The starting design is a nanobody modelled against a mostly helical surface of its target, a J domain-containing protein from Alphaproteobacteria.

Target sequence: MQWTNKKGPLPSKLDEMRARTPREILGVADTASIVEIKTRYRELVKTYHPDSVDPFMRSYSEEALKIINDAYARLTRE

Starting design: EVQLVESGGGLVQAGGSLRLSCVASGINVRLSYLAWYRQPPGNERDWVATIFVDLTLYADSVKGRFTVSRDNAKNTLYLQMNSLEPEDTATYYCWDGRNKIWGQGTLVTVSS

In silico complex, binder last:
């Protein structure tokens, strides 16, 4: 399994993730309440925490967390 | 305590299909970092596929033939193996990359 910063399967997987809507990125329904959104966000932060994965997945998790944090900010902007 | 129990292995003819299951306890497969590995007779354990939330990755040798998926209601990870070849003969293991736990394995034998 290979992690690269430019040319590997992981960058294209991150691009696929970036192309989703904020609700799709968090995996919540279109009708999800703010409580559900916050709950899912906390789950994802724990799931993608770089210290909770092995070195092969750490770089992907760090970048995925940035995408997740941005999606959450956009959904909870007020 | 985390436990992983594989099943679904058996003898199948080349070109055939088989679905392996990995029933998990002590973790939630929806949010887990899970993988399939295989150990051919007399060889080392080789990576086959990974599922991490919505990320799926495959070894080149199985890409297009194997599909990893999960059923959250049954807390089970699956490996669908199509177009099996004799070289796919191995004991298949489920692995939890977060807790570093292996299952006991399930034997797949592909006859020519």
């Amino acid at each position: 399994m290979q992690w690269t910063n430019k040319k590997g399967p992981l960058p294209s997987k991150l691009d696929e993730m970036r192309a989703r809507t904020p609700r799709e990125i968090l995996g919540v329904a279109d009708t999800a309440s703010i409580v559900e959104i916050k709950t899912r966000y906390r789950e994802l932060v724990k799931t993608y925490h770089p210290d909770s994965v092995d070195p092969f997945m750490r770089s992907y998790s760090e970048e995925a967390l940035k995408i997740i944090n941005d999606a959450y900010a956009r959904l909870t902007r007020e | 305590e985390v436990q992983l129990v594989e099943s679904g292995g058996g003898l199948v003819q080349a070109g055939g299909s088989l679905r392996l299951s990995c029933v998990a306890s002590g973790i939630n497969v929806r949010l887990s970092y899970l993988a399939w590995y295989r150990q051919p007779p007399g060889n080392e354990r080789d990576w086959v596929a990974t599922i991490f939330v919505d990320l799926t990755l495959y070894a080149d040798s199985v890409k297009g033939r194997f599909t990893v998926s999960r059923d959250n209601a049954k807390n089970t990870l699956y490996l669908q193996m199509n177009s099996l070849e004799p070289e796919d003969t191995a004991t298949y293991y489920c692995w939890d990359g977060r807790n570093k736990i292996w299952g006991q394995g399930t034997l797949v034998t592909v006859s020519s």

None of these binders was made or tested; structures and binding effects alike are computed. Numbering is sequential along each chain and follows no antibody scheme.

In the binder's CDR1 loop, Arg30 and Leu31 meet target Glu43, while Tyr33 lies against target Val53, Asp54 and Met57. In CDR2, Phe52 sits among target Thr47, Tyr48, Val53, Met57 and Tyr60, and Leu55 and Leu57 reach target Leu10. In CDR3, Arg98 hydrogen-bonds to target Thr47 and Ser52. Each design edits the parent sequence, meaning the best binder so far, and is compared with it.

Problem: Is the V53S, L55Y design expected to keep, gain or lose binding to the target?

Solution: It is likely to lose a great deal. In the parent, binder Val53 rests on target Tyr48, and binder Leu55 on target Leu10, Lys13, Met57 and Tyr60. The edited binder cannot be placed reliably. Serine may offer too little nonpolar surface, or tyrosine too much bulk. The starting design remains the parent sequence.

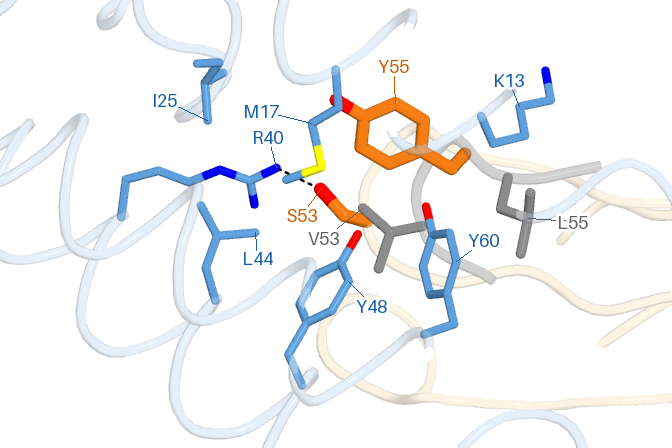
V53S and L55Y, with old side chains in gray, new ones in orange, and target residues including Lys13, Tyr48 and Tyr60 in blue. These views use one predicted model apiece and draw its polar contacts as dashes; some don't hold up in repeat predictions, and the text doesn't count them.

Problem: Would the Y33D, D54E design be predicted to bind more weakly than the parent sequence, or more strongly?

Solution: More weakly, most likely. Binder Tyr33 supplies ring packing and a hydrogen bond to target Asp54, and binder Asp54 forms a salt bridge with target Arg20. The new contacts are uncertain, but an aspartate at 33 could repel target Asp54. Neither edit is kept.

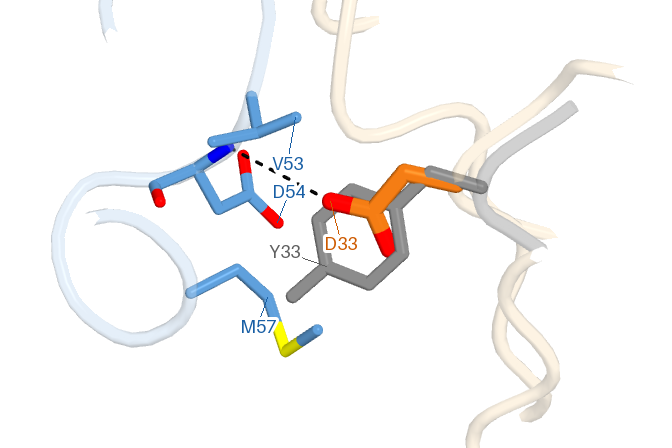
Y33D with target Val53, Asp54 and Met57.

Problem: True or false: F52L with W95L weakens predicted binding.

Solution: True, it is predicted to weaken. Binder Phe52 occupies a largely hydrophobic patch, whereas binder Trp95 only grazes target Asp54. With leucines, no dependable arrangement emerges. Losing the Phe52 ring seems the likelier cause, though the edits are not separated. Both are dropped.

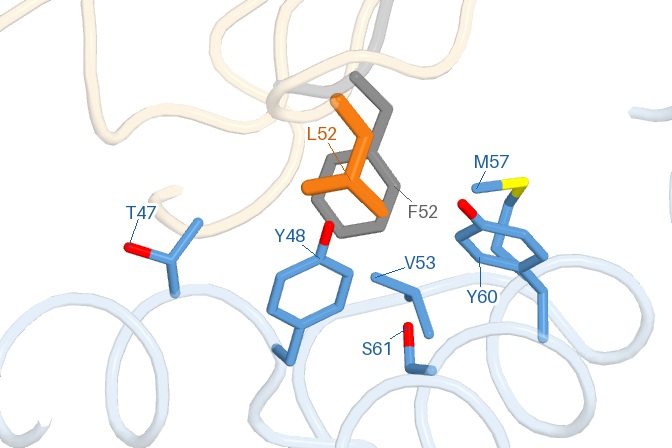
F52L with target Tyr48, Val53, Met57 and Tyr60.

Problem: Should the F52V, D54Y design be expected to keep, gain or lose binding?

Solution: It is likely to lose heavily, and the parent stands. Its position on the target is unresolved. Valine is probably too short to span the patch that binder Phe52 covers, and tyrosine lacks the charge that pairs binder Asp54 with target Arg20.

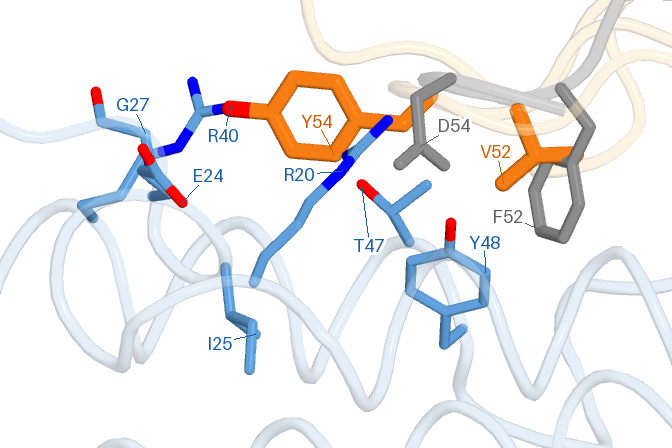
F52V and D54Y with target Arg20, Thr47 and Tyr48.

Problem: Would the R30S, V53P design be expected to bind more weakly than the parent sequence, or more strongly?

Solution: Much more strongly, most likely. Binder Arg30 forms a salt bridge with target Glu43 but also lies near the positive target Arg40; Ser30 makes no lasting contact. Binder Pro53 keeps the valine's packing on target Tyr48 and adds Thr47.

The nanobody also shifts. Its Leu31 moves from target Glu43 to Arg40 and makes a backbone hydrogen bond to target Thr47, and its Tyr33 gains a bond to the backbone of target Asp54. Binder Leu55 leaves target Met57, and binder Arg98 loses its bond to the backbone of target Thr47. Relief of charge repulsion, a loop stiffened by proline, or both may explain the predicted gain. This design becomes the parent sequence.

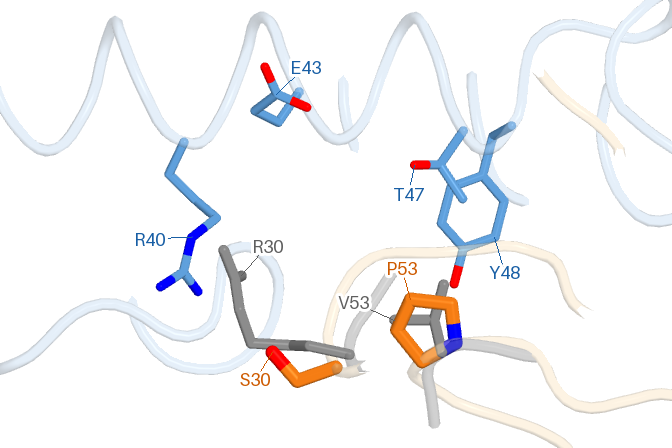
R30S and V53P with target Arg40, Glu43, Thr47 and Tyr48.

Problem: True or false: L57Y with G97A weakens predicted binding.

Solution: False, it is predicted to strengthen. Binder Tyr57 lies on target Leu10 and Met57, as the parent's leucine does. Binder Gly97 only skims target Asp51 and Ser52, whereas Ala97 packs against target Val53.

Elsewhere, binder Phe52 reaches target Ser61, binder Trp95 hydrogen-bonds to target Asp54, and binder Arg98 bonds backbone to backbone with target Ser52. Binder Lys100 loses its bond to the backbone of target Asp51. The broader ring, the added methyl or both may tighten the fit. Both edits join the parent sequence.

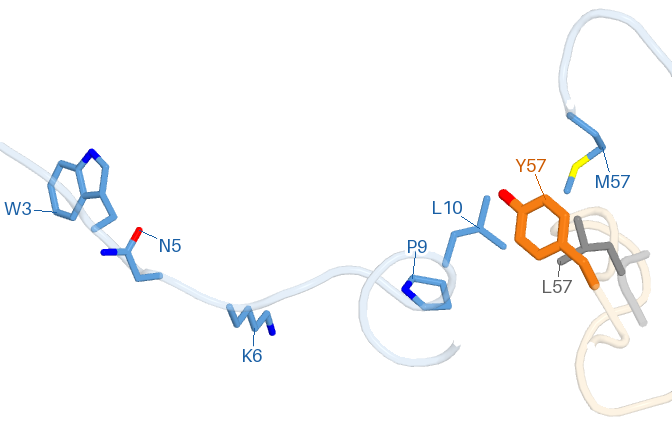
L57Y with target Pro9, Leu10 and Met57.

Problem: Is the Y33M, Y57W design expected to keep, gain or lose binding?

Solution: A large loss is likely, with no trustworthy placement. Methionine cannot reproduce the hydroxyl bonding of binder Tyr33 to target Asp54, and tryptophan may be too bulky where binder Tyr57 meets target Leu10 and Met57. The parent is unchanged.

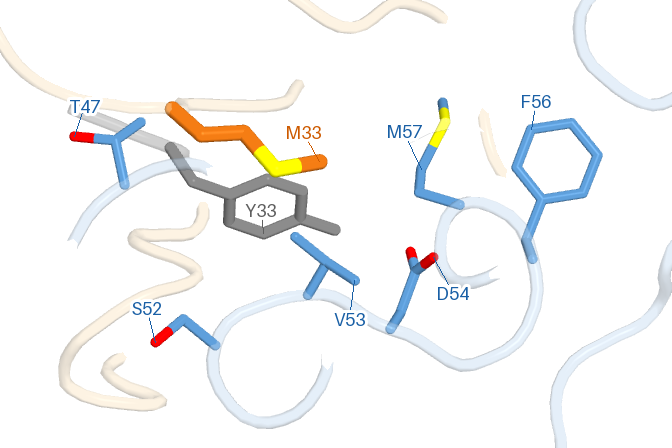
Y33M with target Val53, Asp54 and Met57.

Problem: Would the Y33N, F52N design be predicted to bind more weakly than the parent sequence, or more strongly?

Solution: Far more weakly, most likely, so it is set aside. Both of the binder's original rings press on target Val53 and Met57. The new contacts cannot be assigned, but small, polar asparagines would presumably cover those nonpolar side chains poorly.

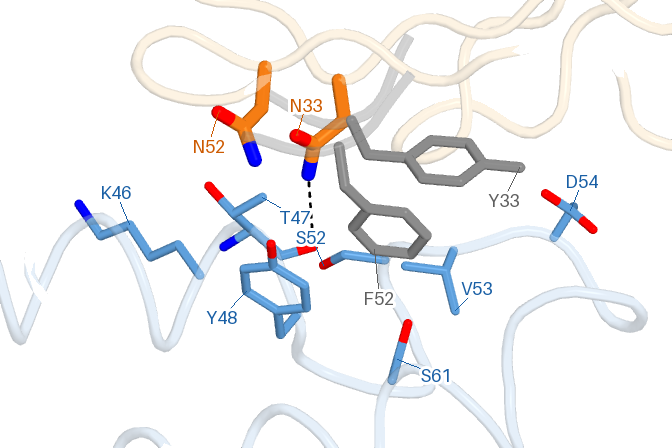
Y33N and F52N with target Tyr48, Val53 and Asp54.

Problem: True or false: T50E with W95Y weakens predicted binding.

Solution: True, and the predicted drop is large. Binder Thr50 lightly touches target Phe56 and Met57, and binder Trp95 bonds to target Asp54. The design finds no convincing fit. Glutamate may bring a charge against nonpolar residues, or tyrosine may miss the tryptophan's hydrogen bond. Neither edit carries forward.

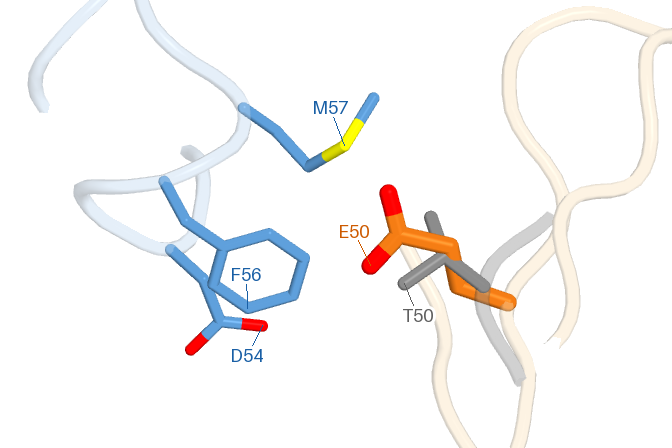
T50E, overlaid on the parent's pose, with target Asp54, Phe56 and Met57.

Problem: Should the Y33F, A35Y design be expected to keep, gain or lose binding?

Solution: It is likely to lose substantially, and its placement is uncertain. Phenylalanine keeps the ring of binder Tyr33 but has no hydroxyl to offer target Asp54. The hydroxyl alone cannot be blamed, because replacing binder Ala35, which just reaches that same aspartate, with tyrosine could cause crowding. The parent stays.

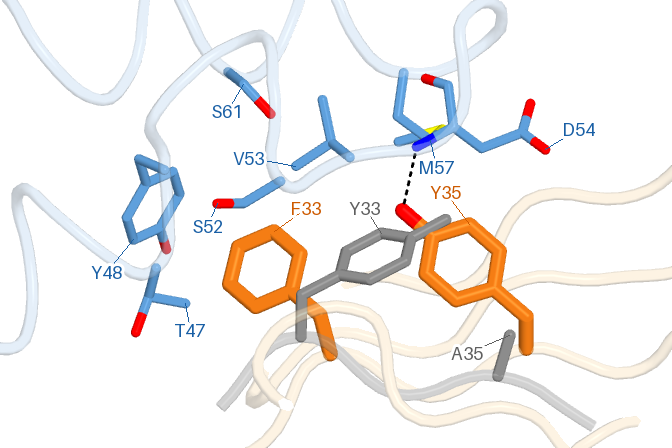
Y33F and A35Y with target Val53, Asp54 and Met57.

Problem: Would the S32D, L55F design be expected to bind more weakly than the parent sequence, or more strongly?

Solution: Much more weakly, most likely. Binder Asp32, like the serine, only brushes target Thr47, and binder Phe55 keeps the leucine's target partners, Leu10, Lys13 and Tyr60. Binder Leu31 and Phe52 lose their packing on target Arg40 and Ser61, respectively. However, binder Tyr57 reaches target Pro9, binder Lys100 regains its bond to target Asp51, and binder Arg98 escapes the like charge of target Lys46. These mixed changes do not explain so large a predicted drop. The edits are discarded.

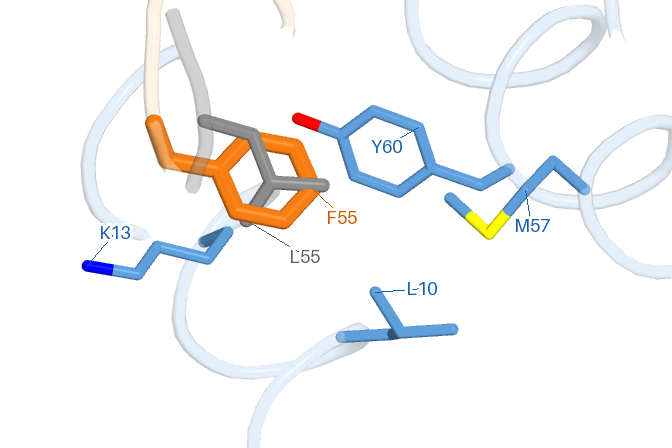
L55F with target Leu10, Lys13, Met57 and Tyr60.

Problem: True or false: A97G with R98N weakens predicted binding.

Solution: True, it is predicted to be far weaker. Returning to glycine removes the packing of binder Ala97 on target Val53. Binder Arg98 lies along target Lys46 and Ser52 and bonds to the serine's backbone; Asn98 instead bonds to the backbone of target Thr47. Binder Phe52 also loses target Ser61. The lost contacts apparently outweigh any relief from removing a positive charge near target Lys46. The parent is retained.

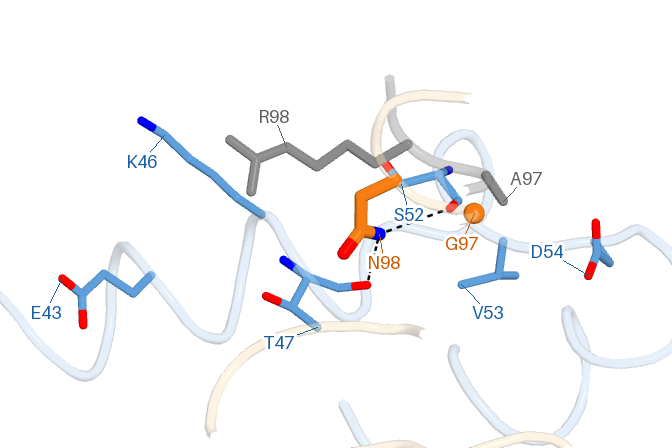
A97G and R98N with target Lys46, Thr47, Ser52 and Val53.

Problem: Is the S32G, P53L design expected to keep, gain or lose binding?

Solution: A steep loss is likely. Binder Ser32 has little contact with target Thr47, while binder Pro53 sits against target Thr47 and Tyr48. No reliable complex emerges after the edits, perhaps because both allow their loops more freedom. Neither is adopted.

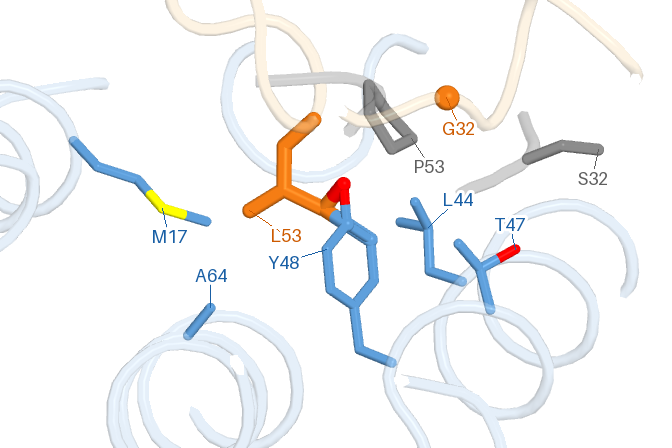
S32G and P53L with target Leu44, Thr47 and Tyr48.

Problem: Would the Y33E, D54P design be predicted to bind more weakly than the parent sequence, or more strongly?

Solution: Far more weakly, most likely, leaving the parent in place. By now, binder Asp54 packs against and hydrogen-bonds to target Tyr48 and Tyr60, with its backbone also bonding to that Tyr48. The new geometry is unclear, but proline lacks both a polar side chain and a backbone NH, and binder Glu33 would trade the tyrosine's bonds to target Asp54 for probable repulsion.

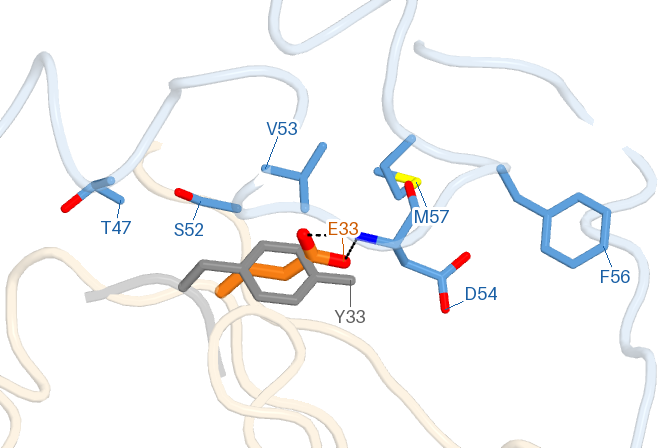
Y33E with target Val53, Asp54 and Met57.

Problem: True or false: F52Y with K100R weakens predicted binding.

Solution: True, by a wide predicted margin. Binder Tyr52 still packs against target Tyr48 and Tyr60 and now hydrogen-bonds to target Ser61, but gives up the phenylalanine's packing on target Val53, Met57 and Ser61. Binder residue 100 scarcely meets target Asp51 in either form. This suggests that the added hydroxyl costs more in hydrophobic fit than its bond returns. Both edits are dropped.

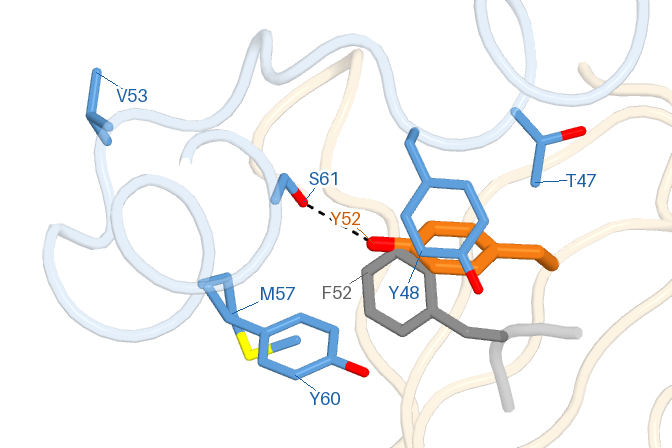
F52Y with target Tyr48, Val53, Met57, Tyr60 and Ser61.

Problem: Should the Y33T, D54I design be expected to keep, gain or lose binding?

Solution: It is likely to lose a great deal. Binder Thr33 hydrogen-bonds to target Thr47, abandoning the tyrosine's target partners Val53, Asp54 and Met57. Binder Ile54 keeps the backbone bond to target Tyr48 but exchanges the aspartate's other contacts for packing on target Met17 and Ile25. Binder Thr50 gains target Met57, and binder Tyr57 gains target Pro9 and Tyr60, the latter lost by binder Leu55. The new contacts seem poor substitutes, and the parent stands.

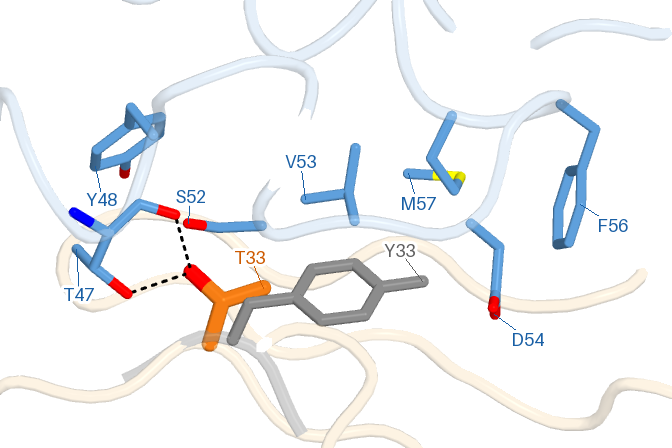
Y33T with target Thr47, Val53, Asp54 and Met57.

Problem: Would the P53I, D54R design be expected to bind more weakly than the parent sequence, or more strongly?

Solution: Much more weakly, most likely, and it cannot be positioned with confidence. Isoleucine may relax the turn that holds binder Pro53 on target Thr47 and Tyr48, and a long, positive arginine may not fit where binder Asp54 meets target Tyr48 and Tyr60. Neither edit is kept.

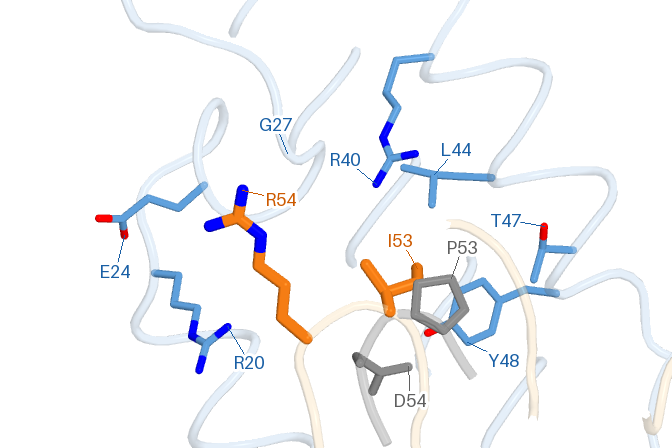
P53I and D54R with target Arg20, Arg40, Thr47 and Tyr48.

The best design overall carries R30S, V53P, L57Y and G97A. It is predicted to bind far better than the starting design, and its interface is modelled with confidence.

Final sequence: EVQLVESGGGLVQAGGSLRLSCVASGINVSLSYLAWYRQPPGNERDWVATIFPDLTYYADSVKGRFTVSRDNAKNTLYLQMNSLEPEDTATYYCWDARNKIWGQGTLVTVSS

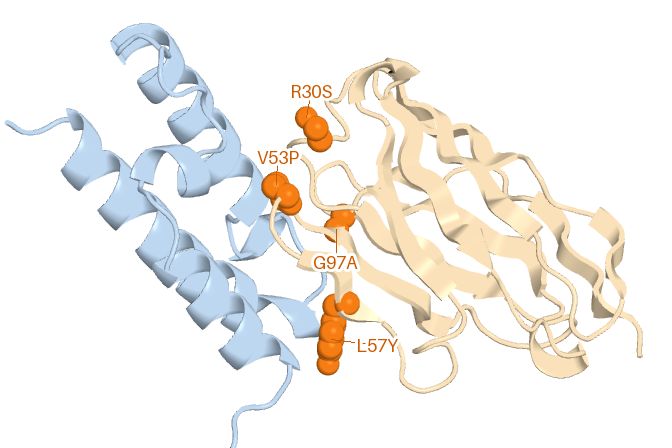
The final complex, with the target in pale blue, the binder in pale orange, and side chains that differ from the start as orange spheres.

For this target, the predictions favor aromatic rings over its Val53 and Met57: phenylalanine at binder position 52, and tyrosine at 33, where it also bonds to target Asp54. Binder Tyr37 and Trp95 donate further hydrogen bonds to that aspartate. In CDR2, the predictions favor proline at 53 against target Thr47 and Tyr48, aspartate at 54 bonding to target Tyr48 and Tyr60, and leucine at 55 with tyrosine at 57 around target Leu10. At the edges, the favored binder has a small, neutral residue at 30, Leu31 against target Arg40 and Glu43, Ala97 on target Val53, and Arg98 along target Lys46 and Ser52.

The predictions disfavor designs that replace binder Tyr33 or Phe52, even conservatively, disturb binder Pro53 or Asp54, strip packing from CDR3, or bring acidic side chains near target Asp54 and its nonpolar neighbours. Because the edits come in pairs, each preference at a single position remains an inference.